User: The target is a type III secretion protein from Thalassomonas, possibly one domain of it: MFKKLQIDWLVLMANLYIQQEKFTKALCLLEAAQLQAPERADIKKGLAFTFLELGEGRRCLDVLKMLRDQPFSKDEKASLLLLQSRALWSCGDHDKAQRAIQARIAMLATEARG

The starting design is a 92-residue minibinder: MRKKIIKDFLLSEEEQFEMFKKNKKFMVRVLKFFLKYYPNIDPEFLEEVEEFYEKENIPEIFKFFIEEMMDILESLDNPEQLKELIELVKEV

Folding the sequences together gives this model.
Amino acid sequence: MFKKLQIDWLVLMANLYIQQEKFTKALCLLEAAQLQAPERADIKKGLAFTFLELGEGRRCLDVLKMLRDQPFSKDEKASLLLLQSRALWSCGDHDKAQRAIQARIAMLATEARG
Amino acid sequence: MRKKIIKDFLLSEEEQFEMFKKNKKFMVRVLKFFLKYYPNIDPEFLEEVEEFYEKENIPEIFKFFIEEMMDILESLDNPEQLKELIELVKEV
């Protein structure tokens, strides 16, 4: 059983691997962290991004479903919709991918009024 | 797209720094553990690492930590070695 400090270390190292485009190694750390702290949104965000970069669009979408109800900022929601669209496109679901992009555009237009 | 998502969606540089700062003692302990675990470590270097991390310039310490940890992590040739390293972190 990992403690919070060890999970934080895993997340930090995984983000370093992501920055170096070492996605297979980042996935190894993120999967270990996810087993120990399945409630943490930061781990899921890393997993979704890493799966997409590895060409695992369906797995990216599965993780994104778990994130939908999180209290994300505007920029985070925009990034989530973009990841969702790219994953759907890679899976051949072009209609849903286009709807995700349109939802992102609509959300950003609404926020710009504020 | 990759850099914007890393900045806006993943752990930002500021968030990484805060995570390190709040856990500095532990993060440094992990680094020292890995340095001792690998053979041929110069004992004088280990003493210098300890003295360096006692300083109060946390941003400088963070940069050094990132460089040293990435050197270790990049030396791993495959995911199986990485999995073994992950299990060793439990001992720290």

Where does it sit on the target?

Model: The site is mostly helical. Binder helix 1 and the following loop lie against target I18, F49, L82 and L83, while binder helices 2, 4 and 5 cover a patch including target W9, L12, M13, Y17 and L29. Every structure and change in binding described here is computed, and none is measured.

User: What does L73->E do?

Model: It is predicted to impair binding severely. L73, in binder helix 4, rests on target M13 and Y17, with a backbone hydrogen bond to the latter. The mutant cannot be placed reliably, plausibly because burying a charge among these nonpolar groups is costly. The starting design remains the running best.

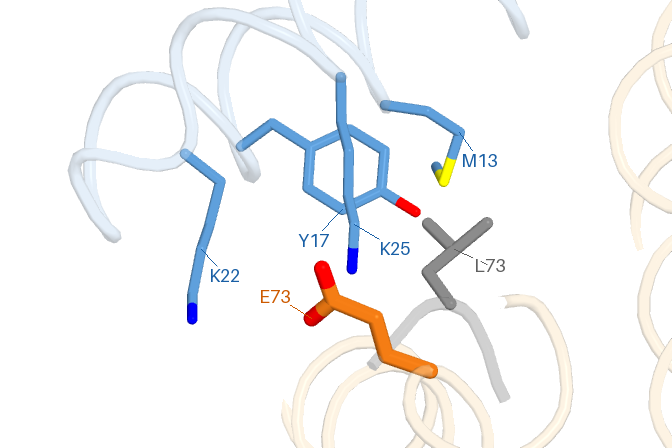
L73->E overlaid on the earlier pose, with the old side chain gray, the new one orange and target M13, Y17, K22 and K25 blue. Dashes in these pictures mark polar contacts in a single prediction; the description keeps to bonds found in a majority of the models.

User: How about M1->E?

Model: Predicted binding is far weaker. The binder's first residue touches target L82, and with glutamate there no dependable complex emerges. A carboxylate is probably a poor substitute for methionine against a leucine.

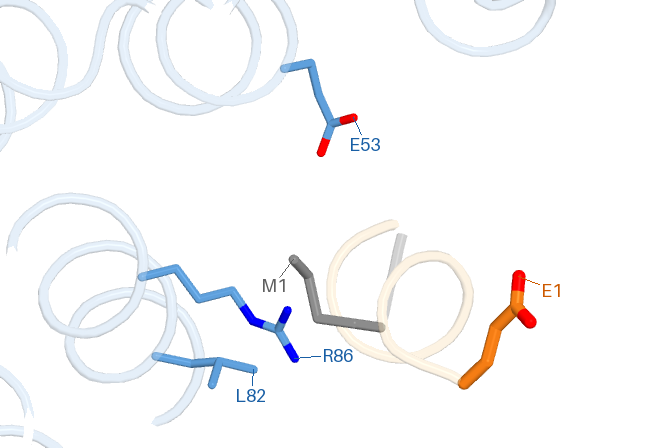
M1->E overlaid on the earlier pose, near target E53, L82 and R86.

User: And R2->V + M19->H + F65->M?

Model: This mutant is expected to be a much weaker binder. Binder R2 forms salt bridges with target E21 and E53 and lies against F23 and F49; binder M19 meets target D8, and binder F65 meets target M13. Valine cannot keep those bridges, but the mutant's placement is uncertain and the blame cannot be divided.

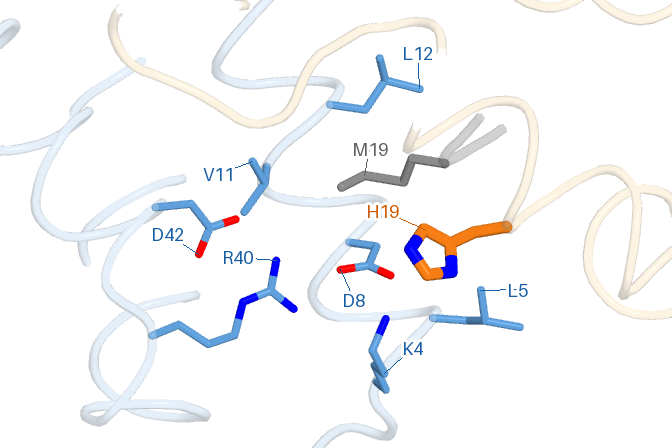
M19->H with target residues including L5, D8, V11 and L12.

User: What happens with F26->Y?

Model: It is expected to hurt badly. F26, in binder helix 2, sits against target L5 and Q6, and the mutant has no convincing bound arrangement. Tyrosine adds only a hydroxyl, which suggests a position sensitive to shape or polarity.

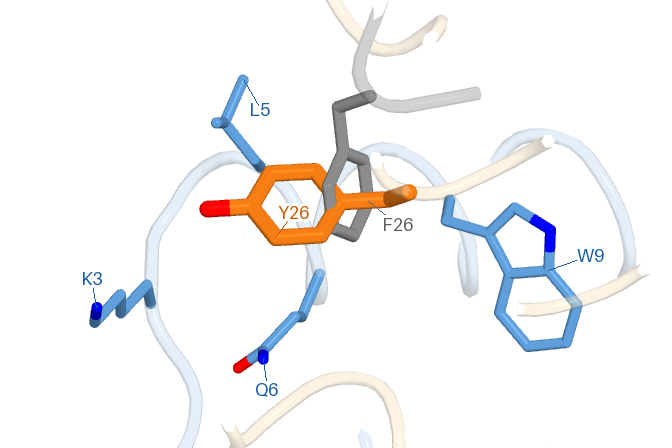
F26->Y overlaid on the earlier pose, near target L5, Q6 and W9.

User: What about L10->F + Q16->R + F26->V?

Model: The mutant is predicted to bind far worse. In the binder's first loop, F10 keeps target I18 and F49 but trades K45 for N15 and G46. Binder R16 keeps target L12 and adds L16 and a hydrogen bond to Q19, while binder V26 leaves target L5 and Q6 for W9. Binder helix 1 also loses contacts with target F23, E76 and L83, so the new interactions may come at the expense of the existing fit.

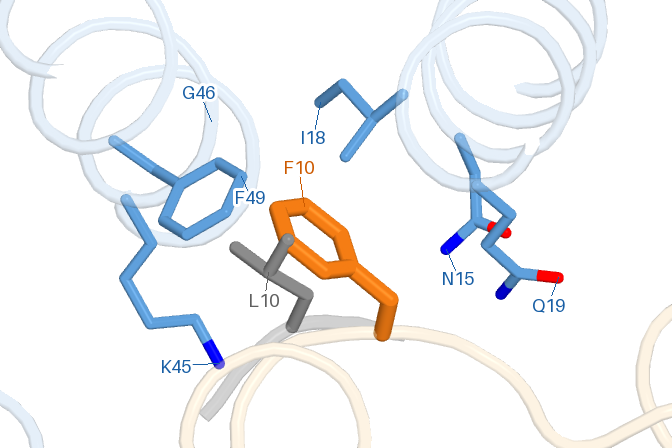
L10->F among target N15, I18, K45, G46 and F49.

User: How does M1->Q + L11->K + K90->Y fare?

Model: Predicted binding is much weaker. Binder Q1 only grazes target L82, and K11, like the leucine it replaces, hardly reaches the target. Binder Y90 keeps target F2 and adds a backbone hydrogen bond to Q6, but binder R2 slips off target F23 and F49. This fits a preference for a nonpolar first residue without isolating it.

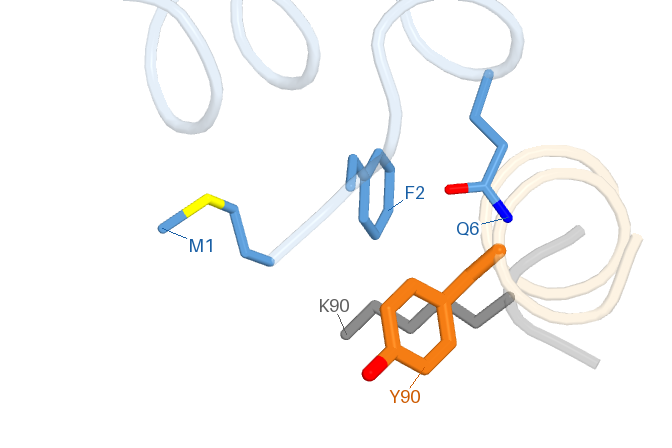
K90->Y beside target M1, F2 and Q6.

User: What does L11->Y do?

Model: It is predicted to impair binding greatly. In the binder's first loop, leucine only brushes target V11 and N15, whereas tyrosine lies against target V11 and D42, hydrogen bonds to D42 and has a backbone hydrogen bond with N15. These added contacts do not explain the result.

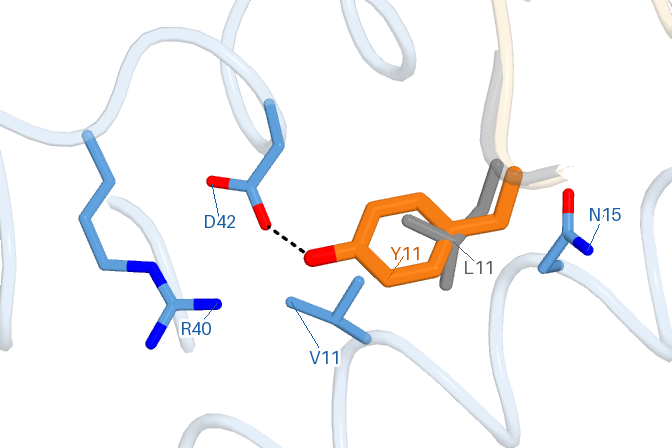
L11->Y near target V11, N15, R40 and D42.

User: And K83->R?

Model: Predicted binding is about the same. Either long, positive side chain reaches from binder helix 5 to target C28. The running best is still the starting design.

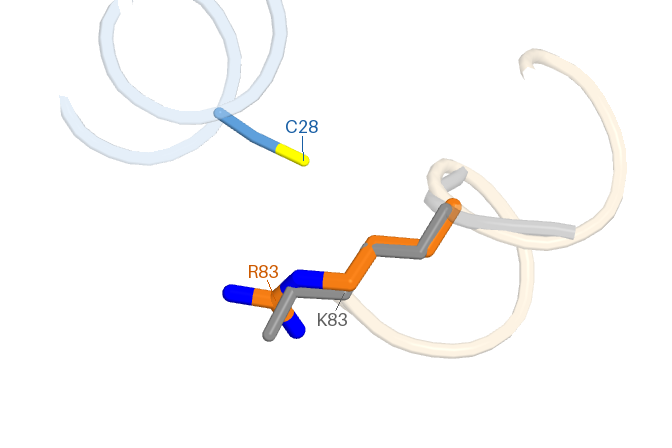
K83->R beside target C28.

User: What about L11->Y + I58->D + I66->V?

Model: This mutant is expected to be a stronger binder and becomes the running best. Binder Y11 replaces leucine's glancing contact by settling on target V11, N15 and D42, with a hydrogen bond to D42. Binder V66 keeps isoleucine's contact with target L16, and loop position 58 has no lasting target contact before or after. Some contacts with target D8 and Y17 disappear. Since L11->Y alone is expected to hurt, one or both companion edits evidently matter, though the contacts do not show how.

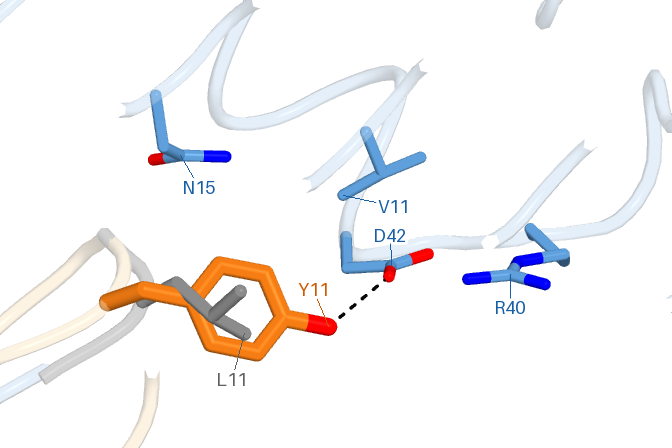
L11->Y with target V11, N15, R40 and D42.

User: On that design, what does P43->D + E54->S + L76->V do?

Model: It is predicted to improve binding, and all three edits carry forward. Positions 43 and 54, in binder helix 3, make no persistent target contact, and binder V76 gives up a backbone hydrogen bond to target K25. Nearby, binder E74 gains a hydrogen bond to target Y17 and contact with K25, while binder L73 loses its bond to that tyrosine and reaches target W9. The benefit may come indirectly, from helix 4 settling differently.

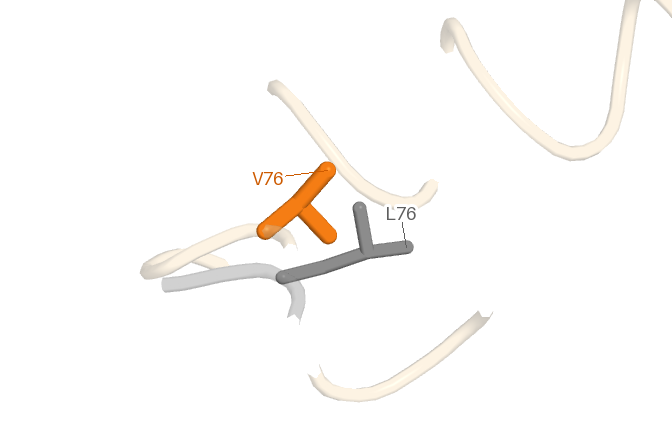
L76->V, with no target residue close enough to draw.

User: How about M27->E + V66->I + E87->F?

Model: Together they are expected to hurt a great deal. Binder E27 keeps target W9 but loses L12, putting a charge where methionine lies against nonpolar groups, a plausible cause. Binder I66 still meets target L16, and binder F87 loses glutamate's faint contact with target F2. Binder R2 also loses its packing against target E21, F23 and F49.

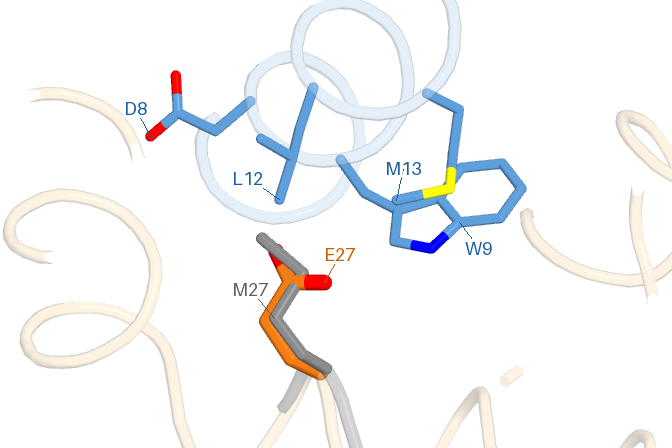
M27->E near target D8, W9, L12 and M13.

User: And E13->K + N23->S + F62->L?

Model: The mutant is predicted to bind much worse. In the running best, binder E13 hydrogen bonds to target Q19, binder N23 touches target L5, and binder F62 skims target L12. With no trustworthy arrangement for the mutant, the cause stays open.

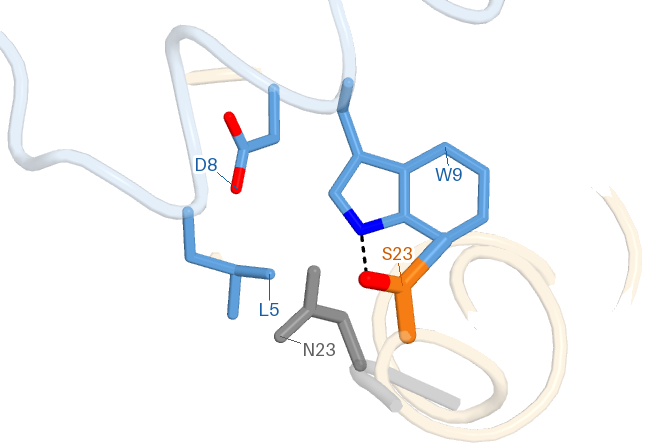
N23->S near target L5, D8 and W9.

User: What happens with Q16->L?

Model: It is expected to help, and joins the running best. In binder helix 2, glutamine touches target L12 and hydrogen bonds to Q19. Leucine gives up that bond but nestles among target L12, N15, L16 and Q19. Broader packing on this partly nonpolar helix face probably outweighs a hydrogen bond that water could also supply. Binder Y11 also gains a backbone hydrogen bond to target Q19, while leaving target V11.

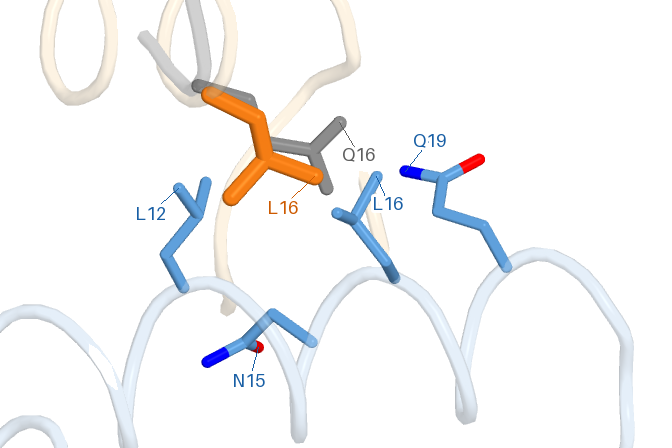
Q16->L among target L12, N15, L16 and Q19.

User: What about F20->W + P79->E + L82->A?

Model: Predicted binding is essentially unchanged, so the running best stands. Binder W20 makes fuller contact with target L12, position 79 stays at the fringe, and binder A82 loses leucine's contacts with target K25, C28 and L29. Gains may offset losses, or that leucine may contribute less than its contacts suggest.

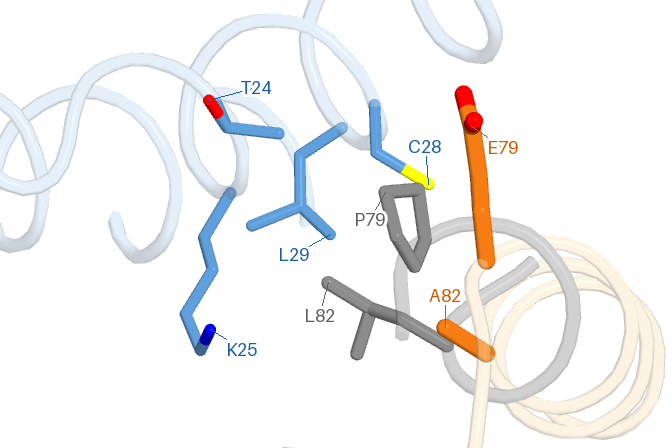
L82->A + P79->E near target T24, K25, C28 and L29.

User: How does F26->Y + L73->M + V89->A fare?

Model: It is expected to be a weaker binder. Binder Y26 keeps target L5 and Q6 and adds W9, so tyrosine can be accommodated in this setting. Binder M73 keeps target W9, M13 and Y17 and adds a backbone hydrogen bond to Y17, but binder E74 loses its hold on that tyrosine. Binder A89 keeps target W9 while losing both packing and a backbone hydrogen bond with Q6. Any of the edits could contribute.

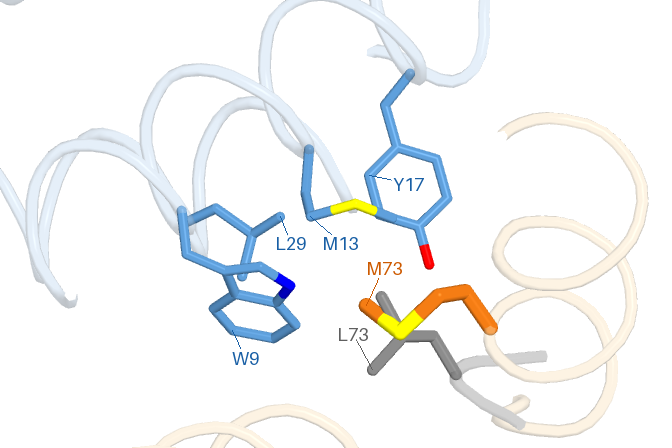
L73->M among target W9, M13, Y17 and L29.

User: And L10->V + F26->L + F62->R?

Model: Predicted binding is far weaker. The edits shrink binder L10, which lies on target I18, K45 and F49, and binder F26, which lies on target L5 and Q6. They also put a charge near target L12 and L16. Each could disturb nonpolar packing, but the mutant's position is too uncertain to tell.

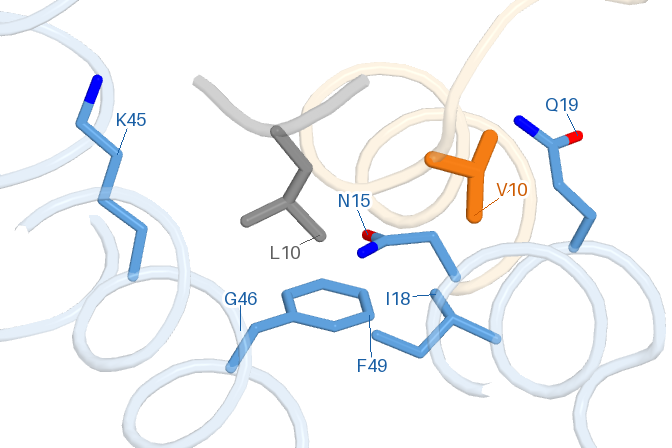
L10->V overlaid on the earlier pose, near target I18, K45 and F49.

User: What does Y11->I + I86->L + E87->R do?

Model: It is predicted to impair binding sharply. Binder I11 retains only target N15, losing the hydrogen bonds to D42 and Q19. In binder helix 5, L86 trades target L29 for F2 and Q6, and R87 finds no stable partner. Binder E74 also leaves target Y17 and K25. The lost polar contacts may matter, though no edit is isolated.

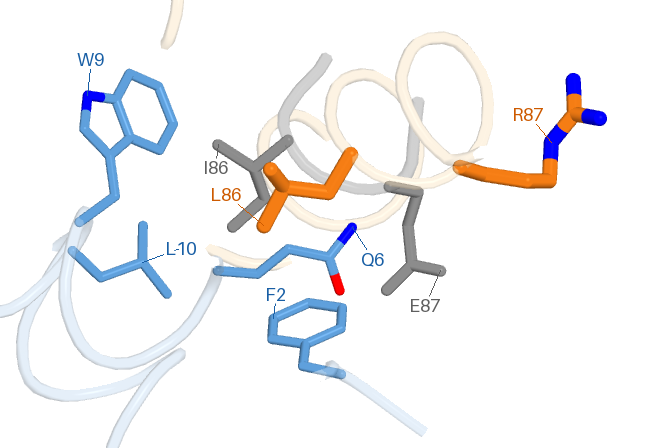
I86->L + E87->R near target F2, Q6, W9 and L10, with the old binder overlaid on the new pose.

User: How about K83->M?

Model: It is predicted to bind about as well, and is not carried forward. Methionine touches target C28 just as lysine and arginine do, suggesting that this contact needs no positive charge.

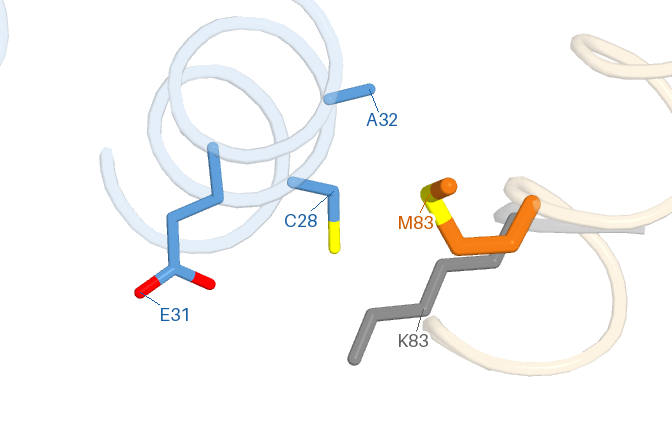
K83->M near target C28, E31 and A32.

User: Which design is best overall?

Model: It carries L11->Y + Q16->L + P43->D + E54->S + I58->D + I66->V + L76->V and is expected to be a much stronger binder than the start, with a confidently modelled interface. Its sequence is: MRKKIIKDFLYSEEELFEMFKKNKKFMVRVLKFFLKYYPNIDDEFLEEVEEFYSKENDPEIFKFFVEEMMDILESVDNPEQLKELIELVKEV

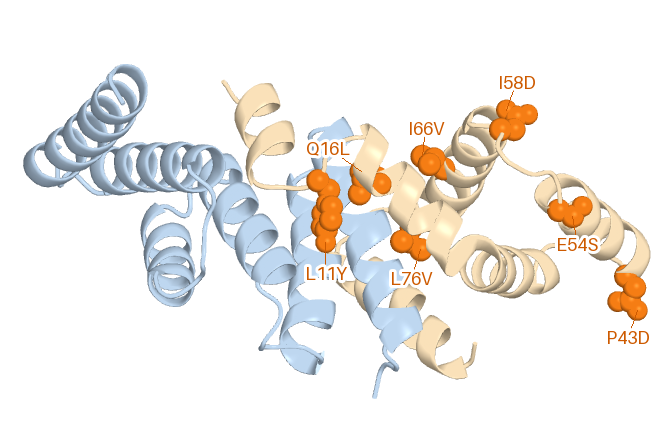
The whole complex, with the target pale blue, the binder pale orange and side chains that differ from the start as orange spheres.

User: What does this target want from a binder?

Model: The predictions favor nonpolar packing on two patches, with polar contacts around them. On one, binder M1, I5, I6, F9 and L10 cover target I18, F49, L82 and L83, while binder R2 pairs with target E21 and E53. On the other, binder F26, M27, M69, M70, L73, I86 and V89 surround the target helix running from L5 through W9 to Y17, and binder E74 pairs with target K22 and K25.

Leucine at binder position 16 is the one gain traced to a single edit. Tyrosine at binder position 11 hydrogen bonds to target D42, but is favored only alongside I58->D + I66->V. Binder position 83 accepts lysine, arginine or methionine.

The predictions argue most directly against glutamate at binder positions 1 and 73, and for keeping phenylalanine at 26. Less directly, since those edits come in groups, they discourage removing binder R2, resizing binder L10, or placing charges at binder positions 27 and 62, beside the target's nonpolar helix face.